Side-Chain Replacements in a Nanobody Against a Phage Connector Protein

The starting design is a 119-residue nanobody modelled against the helices of a phage gp6-like head-tail connector protein from Bacillota. All structures and binding outcomes here are computed, and none has been tested by experiment.

Target sequence: MIPMPELRTKLRKLLDEQIPAGGSDADTRFLDADIDELLNEATNIYEAAATGWTLKAAMLQRELGQVESYSVGQERYDMRKLQDMVNYALKMAETYSRMAASSMGSVILRIQPPEVL

Starting nanobody: QVKLQESGGGLVQPGGSLRLSCASSVPISEFSLMGWYRQAPGKQRELVAGIISYGTIVYADSVKGRFTISRDDAKNTVFLQMNSLTTEDTAVYYCNALLLVDDEVSSYWGQGTQVTVSS

Folding the sequences together gives this model.
């Protein structure tokens, strides 16, 4: 897909990576360039979202390993939060992967533009 | 009991290629996410590539275009094809698999395989 401001905003919402008020893309897990790459490599927005959530799951798994290395007291609570975030990211990645496949209408033999948005 | 075993590491010249394998003791179709991570001496473990059960694939920026992750469900194996290797790719490569059961995530790591890129 060609990255456009409206598509960037929509993808950030699907990834739960909206830029905070008064902030910038540096305050999120994905710079605008990262969002544009996800859109460029995808055929529909749900495919882009599936890829983004898969990246989030992999990043969170790495972060969990770091927390475990420094684990004392409060770190056990933070470790549980990271585990819950990995779980959620995996569920969202699988959900959007299914939605991406359904949006393609894979056996329709008529010429129609794919549904986007 | 889930066990992951990496193989295919070794010593290779810059510009060379290696193919890593991660064999699973259980069907890999059961994992939500499988991936490769690497750790160089004195550095933190970093993502290399991942693949979810529905086929979505992700790569670290540093390996895009050079590395390819794939899976073979019949062989219970995930592969990492590594091309155009540089000395910056020298690390221990670990296979990881995430299993999601009843809203709990279980993480399984292999023992690692050393990749050394040296002239």
């Amino acid at each position: 897909m060609i990255p456009m401001p409206e598509l960037r905003t929509k993808l950030r919402k699907l990834l739960d990576e909206q830029i905070p008020a008064g902030g910038s893309d540096a305050d999120t897990r994905f710079l605008d360039a990262d969002i544009d790459e996800l859109l460029n490599e995808a055929t529909n927005i749900y495919e882009a979202a599936a890829t983004g959530w898969t990246l989030k799951a992999a990043m969170l798994q790495r972060e969990l390993g770091q927390v475990e290395s420094y684990s004392v007291g409060q770190e056990r609570y933070d470790m549980r939060k990271l585990q819950d975030m990995v779980n959620y990211a995996l569920k969202m990645a699988e959900t959007y992967s299914r939605m991406a496949a359904s949006s393609m209408g894979s056996v329709i033999l008529r010429i129609q533009p794919p549904e986007v948005l | 009991q889930v066990k992951l075993q990496e193989s295919g590491g070794g010593l290779v010249q810059p510009g060379g290629s290696l193919r890593l394998s991660c064999a699973s003791s259980v069907p890999i179709s059961e994992f939500s996410l499988m991936g490769w991570y690497r750790q160089a001496p004195g550095k933190q473990r970093e993502l290399v590539a991942g693949i979810i059960s529905y086929g979505t694939i992700v790569y670290a920026d540093s390996v895009k275009g050079r590395f390819t992750i794939s899976r073979d469900d019949a062989k219970n194996t995930v592969f990492l094809q590594m091309n155009s290797l540089t000395t910056e790719d020298t690390a221990v490569y670990y296979c990881n698999a995430l299993l999601l059961v009843d809203d709990e995530v279980s993480s399984y790591w292999g023992q690692g395989t050393q990749v050394t890129v040296s002239s």

Residues are numbered sequentially along each chain, without an antibody numbering scheme. The nanobody's CDR2 lies along target Thr51, Thr54 and Leu55 and reaches Glu94 and Ser97. Its CDR1 meets target Ala57, Ala58 and Leu90, while CDR3 covers target Gln61, Val86, Asn87, Leu90 and Lys91. The framework adds hydrogen bonds and a charged contact around target Glu37. Each design is built on the best so far, called the current lead, and compared with it. All replacements are in the nanobody.

Once I57K is made, the nanobody is predicted to grip the target more tightly than the starting design does. This CDR2 position only grazes target Thr51, whether it holds isoleucine or lysine, so the contacts do not explain the gain. Lysine may simply suit a largely exposed site better. The design becomes the current lead.

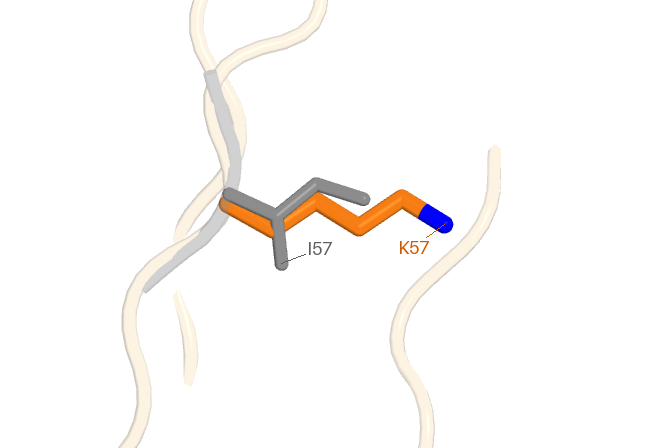
The I57K site, with no target residue near enough to draw; close-ups show old side chains in gray, new ones in orange and target residues in blue. Each close-up shows one of several predicted models, with close polar atoms joined by dashes; some don't hold up in repeat predictions, and the text doesn't count them.

In silico, S32D+L100I+D103F should lower affinity sharply. In CDR1, Asp32 loses most of the contact serine made with target Leu90. In CDR3, Ile100 trades target Lys91 for Leu90, and Phe103 gives up both the salt bridge to Lys91 and the backbone hydrogen bond to Asn87. Losing that polar anchor is a plausible cause, although the replacements cannot be judged separately.

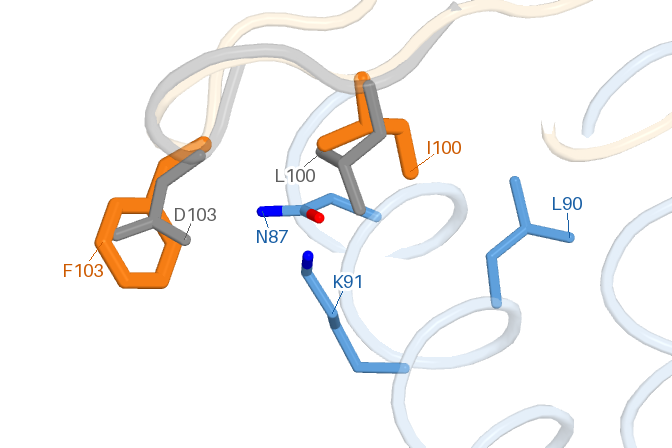
L100I and D103F beside target Asn87, Leu90 and Lys91.

The S32L+I52Y+V105Y variant is expected to bind far less tightly than the current lead, and it finds no reliable placement on the target. The original side chains rest against target Leu90 (Ser32), Thr54 and Ala93 (Ile52), and Val86 and Asn87 (Val105). Each replacement adds bulk where the surfaces already meet, so crowding is a reasonable inference.

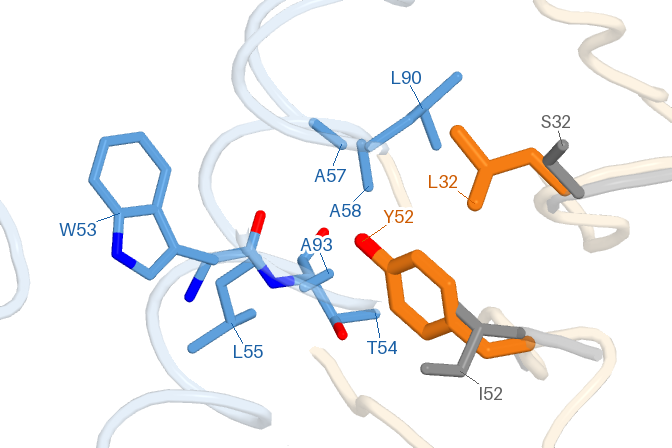
I52Y and S32L laid onto the earlier design's pose, among target residues including Thr54, Ala57, Leu90 and Ala93.

For I52N+Y54K+S107L, predicted affinity is much lower. Asn52 exchanges nonpolar contact for a hydrogen bond to target Thr54. Tyr54 lies across target Glu94, Ser97 and Arg98, hydrogen bonding to the last, whereas Lys54 merely brushes Glu94. In CDR3, Leu107 touches target Gln61 and Leu64 but cannot keep serine's hydrogen bond to Gln61. New bonds to Gln61 from nanobody Tyr37 and Asn96 apparently fail to compensate.

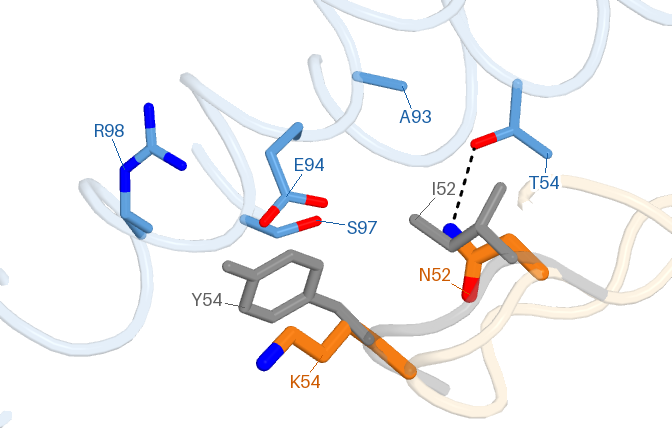
Y54K and I52N with target Thr54, Ala93, Glu94, Ser97 and Arg98.

With S32G+Y54R+T56Y, the modelled grip is much looser. Gly32 largely lets go of target Leu90. Arg54 forms a salt bridge with target Glu94 but also brings its positive charge close to Arg98, which may cancel the benefit. Tyr56 leaves target Thr51 for Glu47, Ala50 and Ser97. Any of these shifts could contribute.

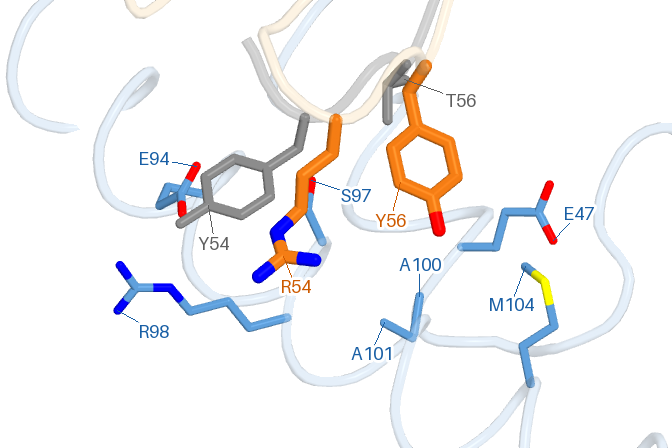
Y54R and T56Y among target residues including Glu47, Glu94, Ser97 and Arg98.

V58R should lower computed affinity greatly, and it leaves the binding pose uncertain. Val58 of CDR2 nestles against target Thr51, Thr54 and Leu55, whose methyl groups suit a compact nonpolar partner. A long, charged arginine probably cannot be accommodated there.

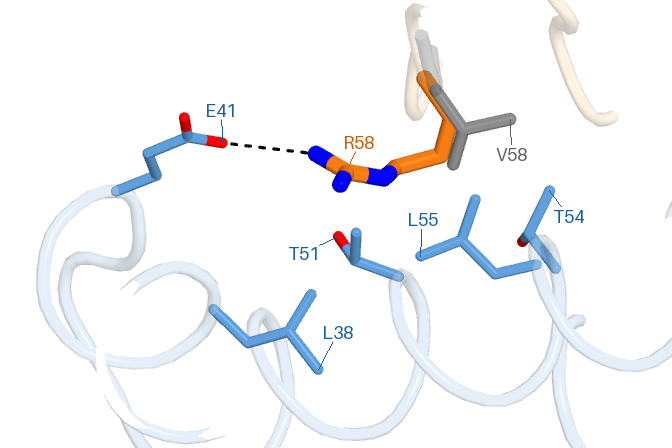
V58R with target Leu38, Glu41, Thr51, Thr54 and Leu55.

Taken alone, Y59R is predicted to bind about as tightly as the current lead. Tyrosine and arginine both make only glancing contact with target Leu55. The same side chain that disrupts position 58 is thus tolerated one residue along, probably because it lies at the margin of the interface. The lead keeps Tyr59.

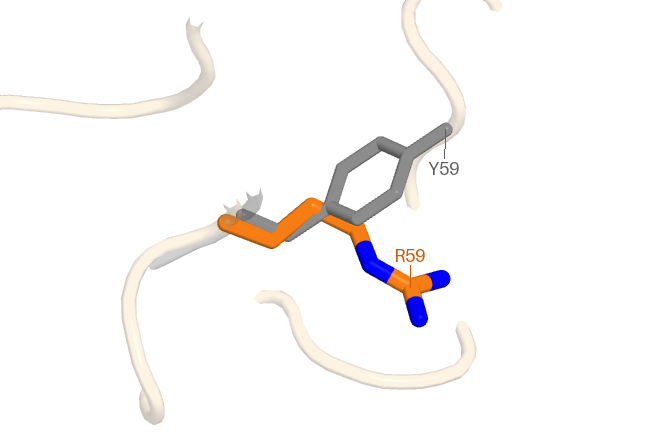
The Y59R site, with no target residue close enough to draw.

For I52V+L98F+L100R, predicted affinity is similar to that of the current lead. Val52 draws back from target Thr54 and Ala93, while Phe98 adds target Val86 to leucine's contacts with Gln61 and Leu90. Arg100 leaves target Lys91, hydrogen bonds to Asn87 and forms a salt bridge with Glu94. Nanobody Tyr54 meanwhile abandons target Arg98 for backbone bonds to Ala93 and Glu94. Gains and losses may balance, and the replacements are not kept.

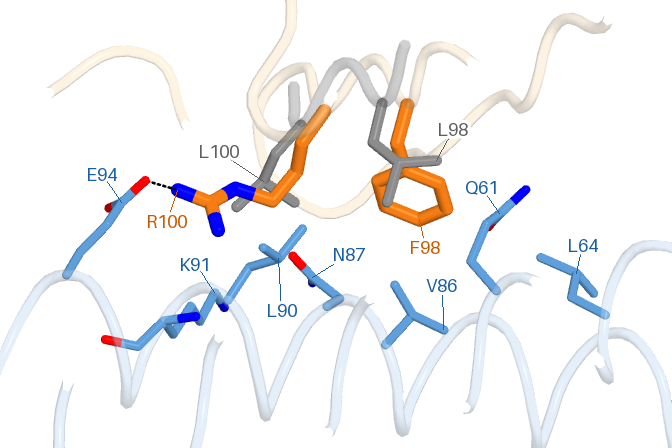
L98F and L100R with target residues including Gln61, Val86, Asn87, Leu90 and Glu94.

Once T56I is made, the nanobody is expected to hold the target more tightly. Thr56 rests on target Thr51 alone, whereas isoleucine also reaches Ala50 and Thr54. It keeps threonine's branched shape but replaces the hydroxyl with more hydrocarbon, which appears to suit this methyl-rich patch. This design, carrying I57K and T56I, becomes the current lead.

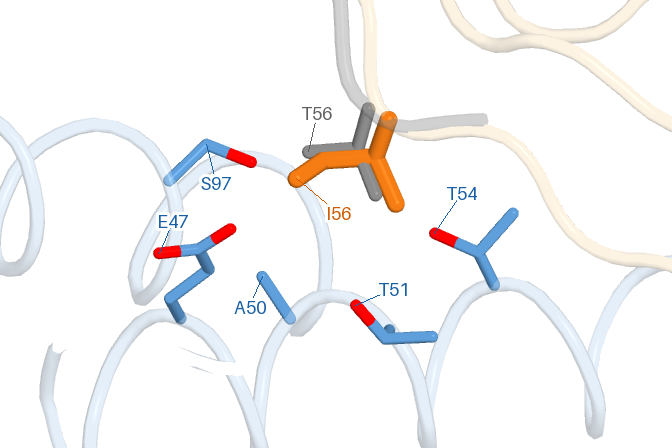
T56I with target Glu47, Ala50, Thr51, Thr54 and Ser97.

In silico, L33I+L100V+D103G should weaken binding severely, and no dependable pose emerges. In the lead, Leu33 fits against target Ala57, Ala58 and Leu90, while Leu100 and Asp103 engage target Asn87 and Lys91. The replacements reshape the first contact, shorten the second and remove the charge from the third. Loss of Asp103 again accompanies a large decline, though again in company.

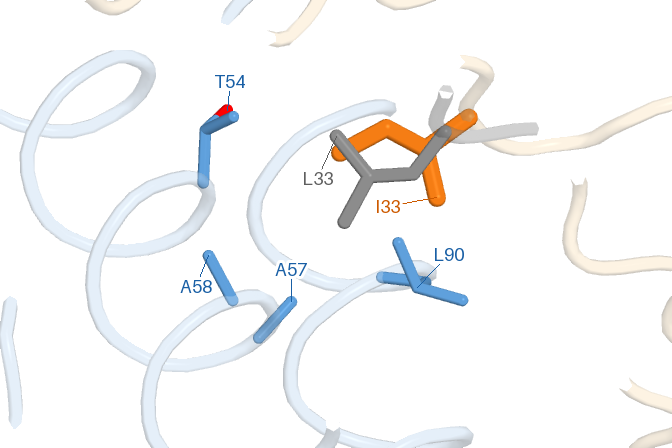
L33I with target Thr54, Ala57, Ala58 and Leu90.

The L100Y variant is predicted to bind less tightly than the current lead. Tyrosine keeps leucine's contacts with target Asn87 and Lys91 and adds hydrogen bonds to both, so the contacts alone do not account for the decline. Hydrogen bonds at an exposed surface compete with water and need not bring a net gain.

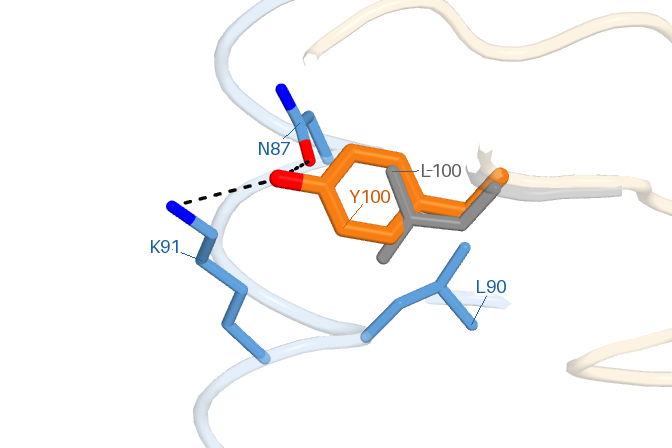
L100Y beside target Asn87, Leu90 and Lys91.

For E104T, computed affinity is about the same. Either side chain at this CDR3 position only skims target Asn87, which suggests that the charge of Glu104 contributes little. The current lead is unchanged.

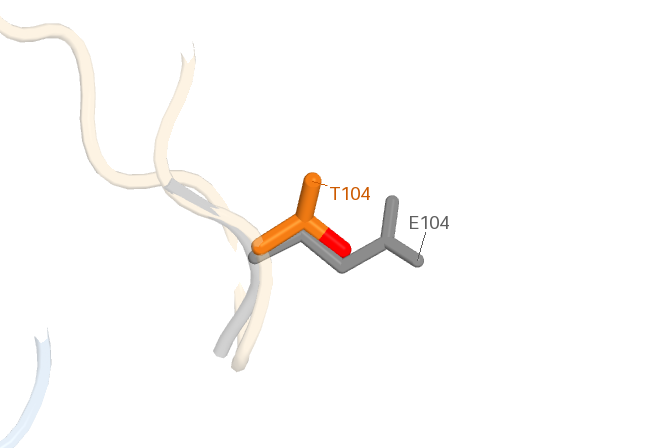
The E104T site, with no target residue within drawing range.

With I28V+I52G+V105I, the modelled grip tightens. Position 28 in CDR1 has no steady contact with the target before or after. Gly52 gives up most of the contact with target Thr54, and nanobody Tyr54 loses touch with target Glu94. Ile105 keeps valine's contacts with target Val86 and Asn87 and extends to Leu90. Fuller nonpolar contact there could help, as could extra room in CDR2, but no single replacement can be credited. All three pass into the current lead.

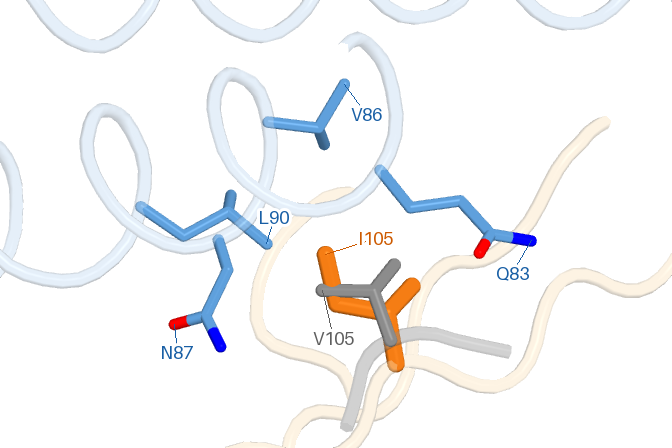
V105I with target Gln83, Val86, Asn87 and Leu90.

I56L should lower predicted affinity. Leucine retains target Ala50 but loses Thr51 and Thr54, and nanobody Val58 also slips off target Thr51. Because leucine and isoleucine are isomers, the difference points to shape: branching near the backbone seems to place nonpolar atoms where this patch can use them. Ile56 stays.

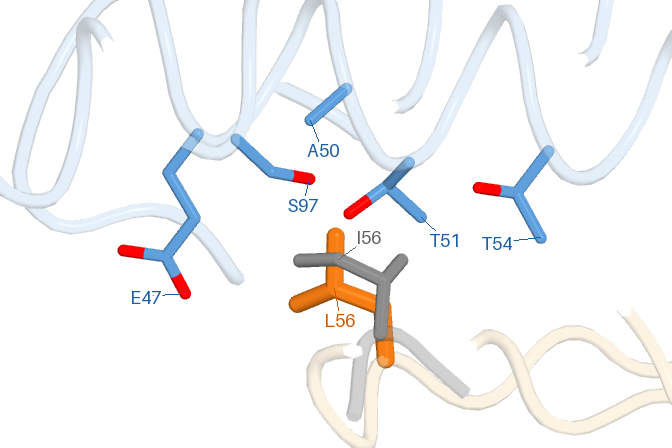
I56L with target Glu47, Ala50, Thr51, Thr54 and Ser97.

Taken alone, L98M is expected to bind about as well as the current lead. Methionine preserves the contacts with target Gln61 and Leu90 and adds Val86, as phenylalanine did earlier. The site appears to accept several nonpolar shapes without rewarding the extra reach, and Leu98 remains.

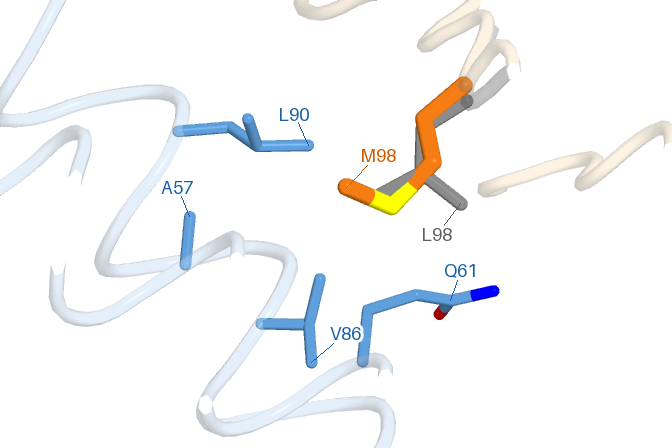
L98M with target Ala57, Gln61, Val86 and Leu90.

For Y54F, predicted affinity is similar. Phenylalanine still lies against target Ser97 and Arg98 and also touches Glu94 and Ile111. The tyrosine hydroxyl therefore seems dispensable in this lead, with the ring supplying the useful contact. Tyr54 is retained.

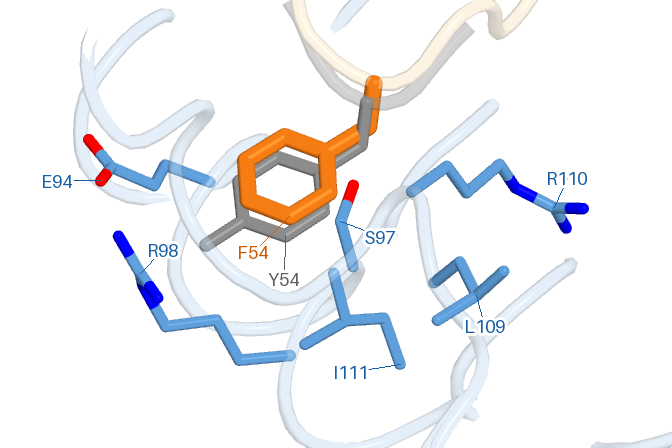
Y54F with target residues including Glu94, Ser97, Arg98 and Ile111.

Once V58W is made, the predicted grip is far looser and the nanobody has no well-defined position on the target. Tryptophan is largely nonpolar, yet it fares as poorly as arginine in place of the valine against target Thr51, Thr54 and Leu55. Excess size is the simplest explanation that covers both.

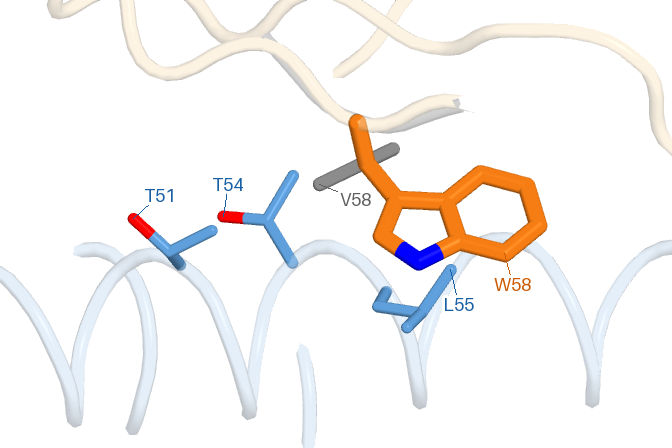
V58W laid onto the earlier design's pose, with target Thr51, Thr54 and Leu55.

In silico, K57I should lower affinity. Restoring the original isoleucine leaves the faint contact with target Thr51 as it was, and nanobody Lys64 even gains a salt bridge to target Glu41. The contacts again offer no explanation, but the preference for Lys57 holds in both directions and in different backgrounds.

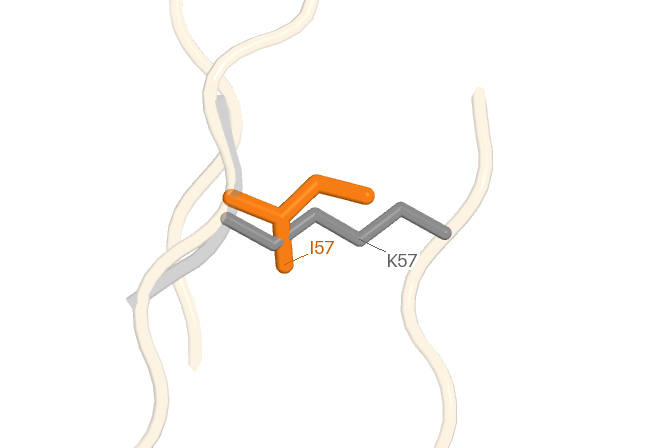
The K57I site, where no target residue is close enough to be shown.

The best design overall carries I28V+I52G+T56I+I57K+V105I. It is predicted to bind far better than the starting nanobody, and its interface is modelled with confidence.

Final nanobody: QVKLQESGGGLVQPGGSLRLSCASSVPVSEFSLMGWYRQAPGKQRELVAGIGSYGIKVYADSVKGRFTISRDDAKNTVFLQMNSLTTEDTAVYYCNALLLVDDEISSYWGQGTQVTVSS

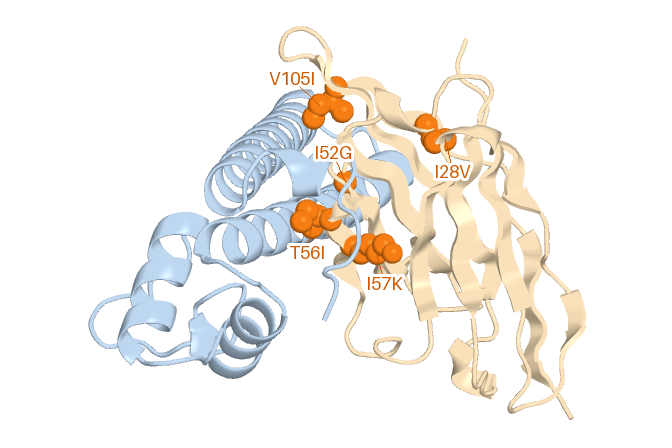
The whole final complex, with the target in pale blue, the nanobody in pale orange and side chains that differ from the start as orange spheres.

The predictions favor compact, branched, nonpolar side chains against target Ala50, Thr51, Thr54 and Leu55. Isoleucine serves better than threonine or leucine at nanobody position 56, and valine far better than arginine or tryptophan at 58. Between them, lysine is preferred to isoleucine at 57 despite making little contact. An aromatic ring at 54, tyrosine or phenylalanine, suits target Ser97 and Arg98.

Around target Leu90, the favored design places Ser32, Leu33, Leu98 and Ile105, with methionine an acceptable alternative at 98. Its polar contacts include Asp103 with target Asn87 and Lys91, Ser107 with target Gln61, and framework Tyr37, Gln44 and Lys64 with the target's Ala58 backbone, Gln66 and Glu37, respectively. Keeping Ser32, Leu33, Asp103 and Ser107 is prudent, although they are only ever replaced in combination, and the same caution applies to the apparent value of Gly52 and Ile105. Nanobody positions 59 and 104 appear tolerant. The predictions argue against bulk at 58, against tyrosine at 100 and, less certainly, against positive charge at 54 or enlarging 32, 52 and 105 together. On this surface, close fit appears to count for more than added hydrogen bonds or salt bridges.